Student: The target is a WYL domain-containing protein from Geodermatophilaceae, possibly just one domain of it, and the site is a pair of strands with the loop between them. The binder is a 93-residue minibinder.

Target sequence: MPDMASDLRRIDPPRVVQVQLDDGRWVEGFQDAWVRQSDGSWRASVSYRLDHEWGRGTHLAALPPERVRLAAILDSVKEL

Starting binder: MNLEEYKKLLKEEDGYKLRIAIPRKEMTKEEVQEILKKVAKEEEFKEFKKIAEMGAEFDEITGIIDIVIYAKDEKNAEKAFKILKKYIEKYLN

Computed backbone of the complex, before any changes:
């Protein structure tokens, strides 16, 4: 049975990312996959948490790559 | 924040988690948040906060929104649910 190309490329373990909100702020989250859309583009499957005045919001979303970036990992990882 | 620290933030919820399905499935994220703001202002919500935390999960891929109770054990989650259900139902009508 052939392994078909998947519309889902898992990232295991999930990687730490920053996610851009609609207001332009960048918040921390994690990405567990790339998901291919029907138009052929790829989106990041992400999870992030926001604290609100009413409580904790957990958000799962498929975002375009420009709204997701790797959390900073310094080339000199021993400085902190 | 590294991955391990991020996983710890998620695991601070390792007590008891109870999900409440919203009875109207076509509510937007904004509409749900407005209800939760009103619930959080209720006087009885002070009692809720002694035993639990309120949250919500917004799955923007599926459109499913759940309200969530985080408590240290099942007994507190049940008490908190009785409080929360009353006010969520109040503001859904």
């Amino acid at each position: 049975m052939p392994d078909m190309a998947s519309d889902l490329r898992r990232i295991d373990p999930p990687r730490v990312v920053q996610v851009q909100l609609d207001d332009g702020r960048w918040v921390e989250g994690f990405q567990d996959a790339w998901v291919r859309q029907s138009d052929g583009s790829w989106r990041a499957s992400v999870s992030y948490r926001l604290d609100h005045e009413w409580g904790r919001g957990t958000h799962l979303a498929a975002l375009p790559p420009e709204r997701v970036r790797l959390a900073a990992i310094l080339d000199s990882v021993k400085e902190l | 924040m590294n991955l391990e620290e991020y996983k710890k933030l998620l695991k601070e919820e390792d007590g008891y988690k109870l999900r409440i399905a919203i009875p109207r499935k076509e509510m937007t994220k904004e509409e749900v948040q407005e209800i939760l703001k009103k619930v959080a202002k209720e006087e009885e919500f002070k009692e809720f906060k002694k035993i639990a935390e309120m949250g919500a999960e917004f799955d923007e891929i599926t459109g499913i929104i759940d309200i969530v109770i985080y408590a240290k054990d099942e007994k507190n989650a049940e008490k908190a649910f009785k409080i929360l259900k009353k006010y969520i139902e109040k503001y859904l009508n």

How do the two meet?

Tutor: All structures and effects on binding here are computed, not measured. Binder strand 3 pairs with the backbone of target R56, T58 and L60. Target W54, in the loop, lies against that strand and against binder Q33, L36, K37 and A40 in helix 1. Binder E13 and E53 form salt bridges with target R56.

Student: What does E57D do in binder strand 3?

Tutor: It ranks higher and becomes the current lead. Aspartate keeps the charge on a shorter side chain and, like glutamate, only grazes target T58. Nearby, binder F58 gains packing against target G57, and binder E60 gains a hydrogen bond to target H59. Any benefit may therefore be indirect.

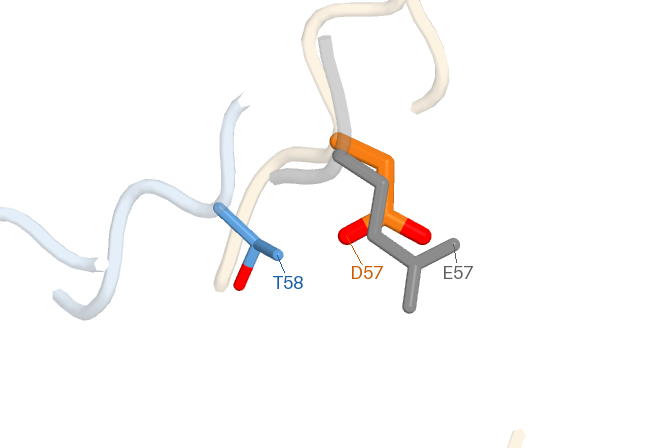
Binder substitution E57D beside target T58, with the old side chain gray, the new one orange and target residues blue. Throughout, dashed lines are the polar contacts of just the one model drawn; the description keeps to bonds found in a majority of the models.

Student: What about F58W, next along the strand?

Tutor: It is predicted to impair binding. Tryptophan keeps phenylalanine's packing against target W54, G57 and H59 and its backbone hydrogen bonds to T58 and L60. Binder K37 even gains a salt bridge to target E53, and binder E60 packs against target L60. The contacts don't explain the drop, though the larger ring may fit less comfortably.

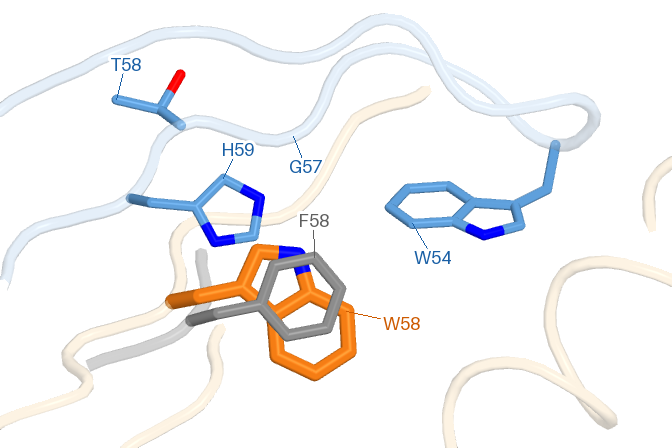
F58W with target W54, G57, T58 and H59.

Student: And I61H, in the loop after that strand?

Tutor: That is predicted to be neutral, so the current lead stays. Isoleucine rests on target A61 and A62. Histidine keeps A62, trades A61 for S45 and L60, and hydrogen-bonds to S45. Meanwhile, both contacts that came with E57D disappear. The gains and losses may cancel.

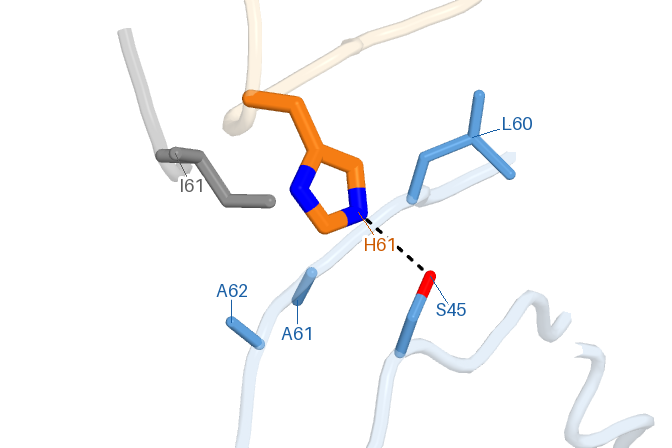
I61H with target S45, L60, A61 and A62.

Student: How does A56N in strand 3 fare?

Tutor: It ranks far worse. Binder A56 touches target W54 while its backbone bonds to target R56 and T58. With asparagine there is no reliable placement of the binder, so no new contacts can be read. A larger, polar group may not fit where the methyl sits.

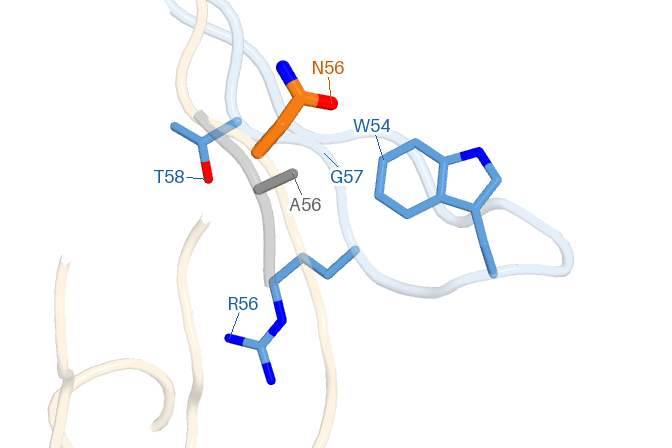
A56N with target W54, R56, G57 and T58.

Student: What happens with E60I in the binder's loop?

Tutor: The mutant ranks lower. Isoleucine preserves the backbone bond to target L60 and the packing on A61, but cannot make glutamate's hydrogen bond to H59. That bond also vanishes in the neutral I61H, so its loss may be only part of the reason. A polar side chain may simply suit this loop better.

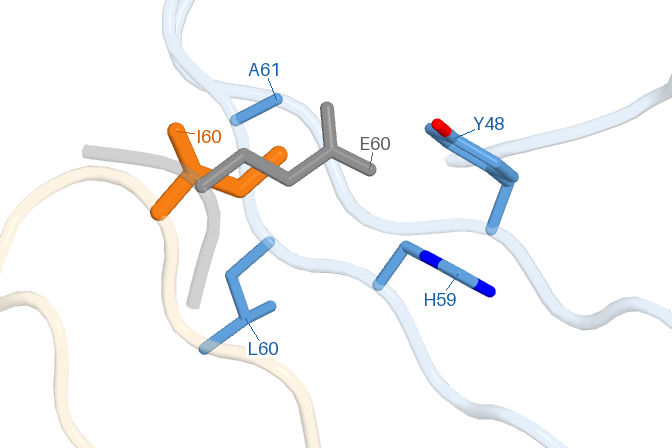
E60I with target Y48, H59, L60 and A61.

Student: What does F58L do?

Tutor: It ranks about the same and is not carried forward. Leucine still packs against target W54 and H59 and keeps both backbone bonds, although the G57 contact goes, as does the bond from binder E60 to target H59. An aromatic ring appears to be optional here.

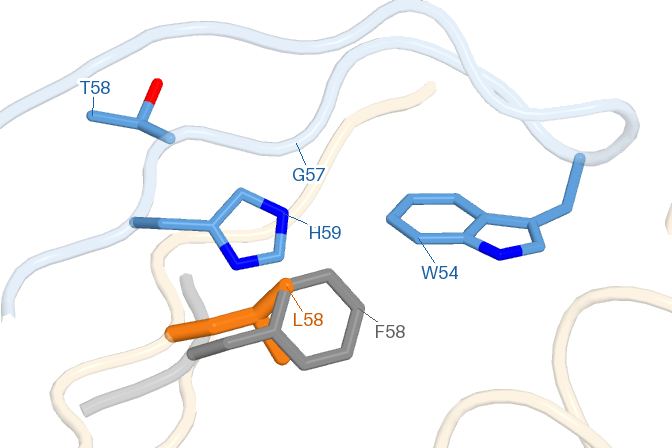
F58L with target W54, G57, T58 and H59.

Student: And F58K?

Tutor: Lysine is predicted to diminish binding sharply. The binder has no dependable pose. Phenylalanine lies against the rings of target W54 and H59, and putting a flexible, charged side chain in that sheltered position is probably costly.

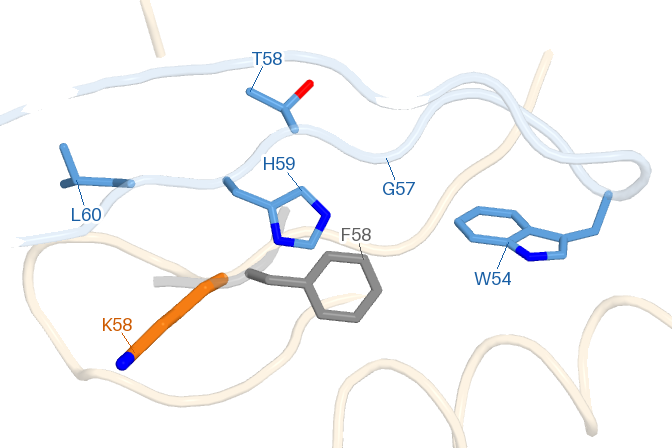
F58K laid onto the earlier design's pose, with target W54, G57, T58, H59 and L60.

Student: What about L36T in helix 1?

Tutor: It is predicted to be strongly deleterious. Leucine forms part of the surface that receives target W54, and with threonine the complex cannot be modelled with confidence. Threonine is shorter, more polar and less suited to helices, so it could weaken both that surface and the helix carrying it.

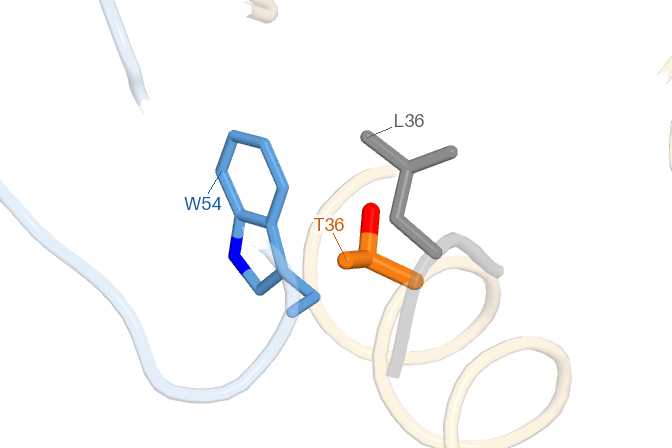
L36T laid onto the earlier design's pose, with target W54.

Student: How does A56T compare with the current lead?

Tutor: It ranks much lower. Alanine's contact with target W54 and its strand pairing give way to an uncertain pose. Threonine usually suits strands, which suggests that the difficulty is room for its branched side chain.

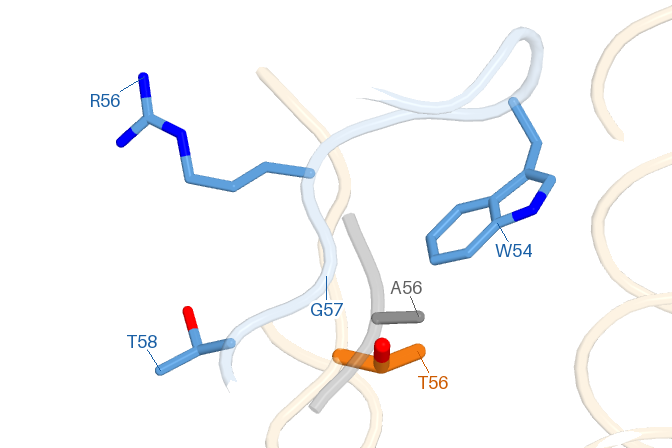
A56T with target W54, R56, G57 and T58.

Student: And A56Q?

Tutor: Glutamine is predicted to impair binding severely. Again the binder's position is unresolved. Its amide sits farther from the backbone than asparagine's, but that reach evidently offers no substitute for alanine's close fit beside target W54.

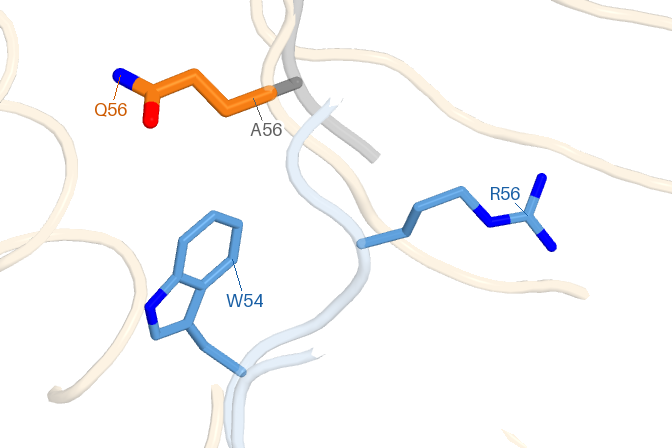
A56Q with target W54 and R56.

Student: What does A56K give?

Tutor: Another mutant that ranks far worse, with no trustworthy pose. Lysine brings a positive charge near target R56, but the uncharged replacements fare badly too. All are larger and more polar than alanine, so I infer that this position needs a small, nonpolar side chain.

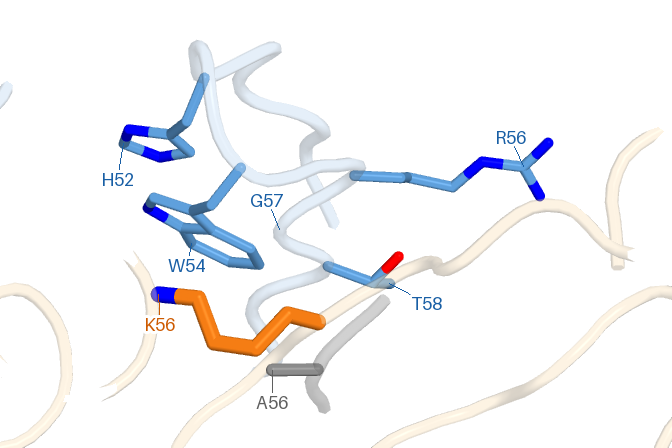
A56K laid onto the earlier design's pose, with target H52, W54, R56, G57 and T58.

Student: What about A71L in binder strand 4?

Tutor: It is predicted to boost binding greatly, and it joins E57D in the current lead. Neither alanine nor leucine makes a steady contact with the target, and the only interface change is that binder F58 stops touching target G57. The contacts cannot account for the gain. Leucine might fill space within the binder and steady its fold, but that is conjecture.

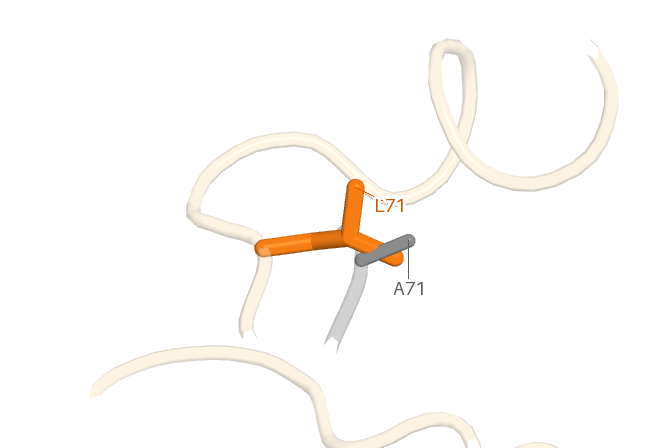
A71L in the binder, with no target residue close enough to be drawn.

Student: On that background, what does F58M do?

Tutor: It ranks much worse. Methionine retains the packing on target W54 and H59 and the backbone bonds, and binder E60 adds a hydrogen bond to target Y48, so the contacts give no clear cause. Since leucine is tolerated, albeit in the earlier lead, while tryptophan and methionine are not, shape probably matters as well as hydrophobicity.

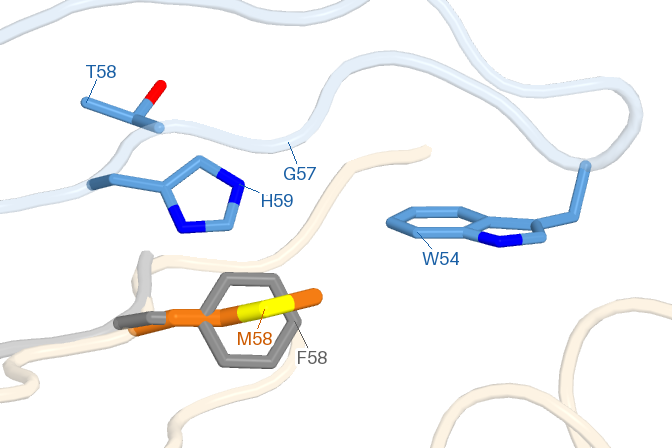
F58M with target W54, G57, T58 and H59.

Student: And M54W, in binder strand 3?

Tutor: It is predicted to be highly deleterious. Binder M54 packs against target W54 and makes a backbone bond to target R56. The new tryptophan still touches target W54 and hydrogen-bonds to its backbone, but the bond to R56 is lost, along with binder E53's salt bridge to that arginine. The bulky ring may push this end of the strand out of place.

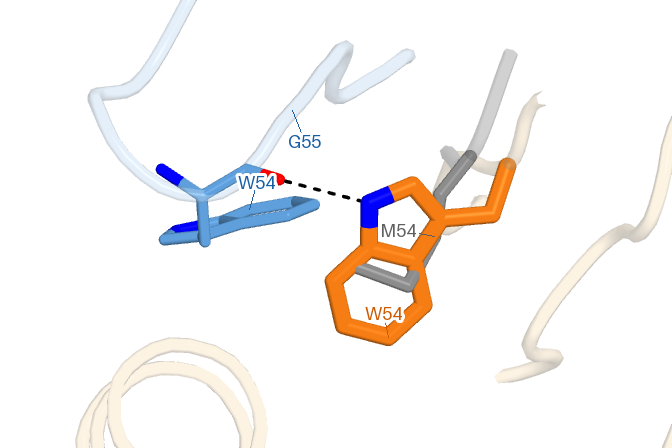
Binder substitution M54W with target W54 and G55.

Student: How does M54F fare?

Tutor: It ranks lower, though the drop is smaller than with tryptophan. Phenylalanine also touches target W54 and loses the backbone bond to R56, but the salt bridge survives. Both results suggest that flexible methionine can lie against target W54 without disturbing the strand pairing, whereas a rigid ring cannot.

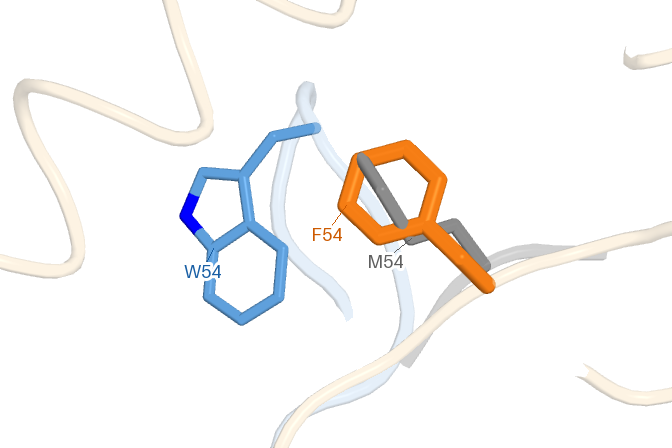
Binder substitution M54F with target W54.

Student: What happens with E53Y on the binder?

Tutor: It is predicted to diminish binding. Tyrosine replaces the salt bridge to target R56 with packing against G55 and R56. Binder Y70 loses its own contact with that arginine, while binder F58 regains target G57. The new packing seems a poor exchange for the charge pair.

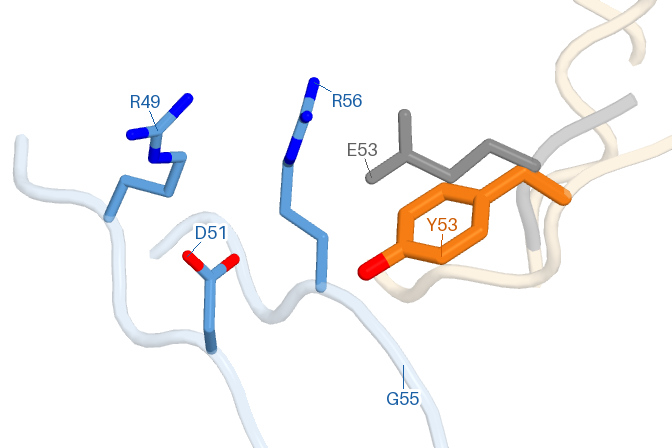
Binder substitution E53Y with target R49, D51, G55 and R56.

Student: And E53R at the same binder position?

Tutor: That ranks worse than the current lead. Arginine loses the salt bridge and makes no lasting target contact, although binder F58 again touches target G57. Like charges may repel, but the loss shared with tyrosine is the simpler explanation: target R56 no longer has this acidic partner.

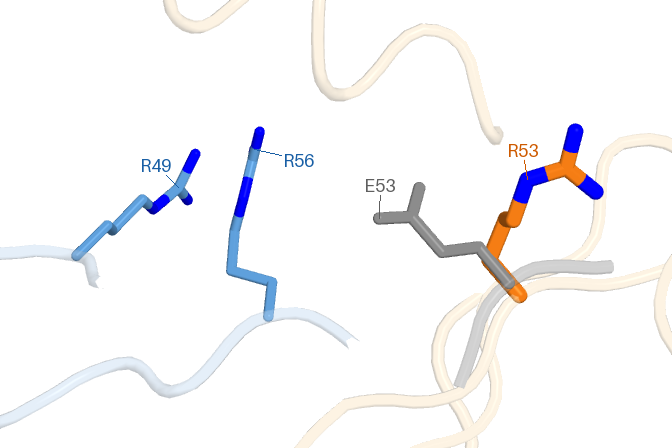
Binder substitution E53R with target R49 and R56.

Student: Which design is best overall?

Tutor: The one carrying E57D and A71L. It ranks far higher than the start, and its predicted interface is confident.

Final binder: MNLEEYKKLLKEEDGYKLRIAIPRKEMTKEEVQEILKKVAKEEEFKEFKKIAEMGADFDEITGIIDIVIYLKDEKNAEKAFKILKKYIEKYLN

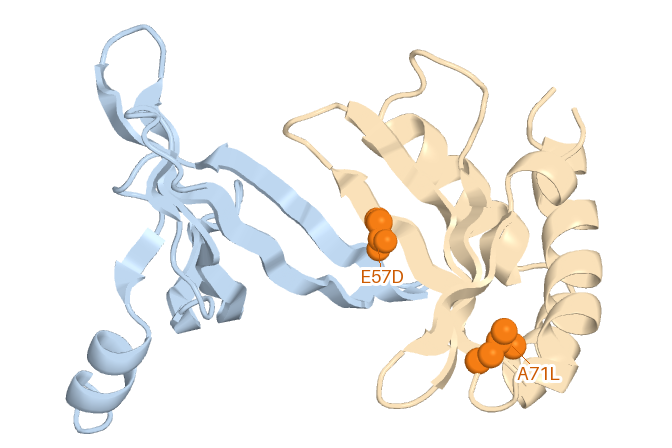
The whole final complex, with the target pale blue, the binder pale orange and side chains that differ from the start shown as orange spheres.

Student: So what does this target want from a binder?

Tutor: The predictions favor a strand paired with the backbone of target R56, T58 and L60, and a close-fitting, largely hydrophobic surface around target W54. On the binder, that means small alanine at 56, leucine at 36, flexible methionine at 54, and phenylalanine at 58, where leucine may also serve. Binder Q33, K37 and A40 complete the surroundings of target W54, with Q33 hydrogen-bonding to it and to target H52, though those positions are untested.

Toward the edges, the predictions favor glutamate at binder 53 for target R56 and at binder 60 near target H59, while binder 61 accepts isoleucine or histidine. They also prefer aspartate at binder 57 and especially leucine at binder 71, although neither makes much direct contact.

On the binder, they argue against larger, polar residues at 56, threonine at 36, aromatic rings at 54, and lysine, methionine or tryptophan at 58, as well as giving up the acidic side chain at 53 or 60.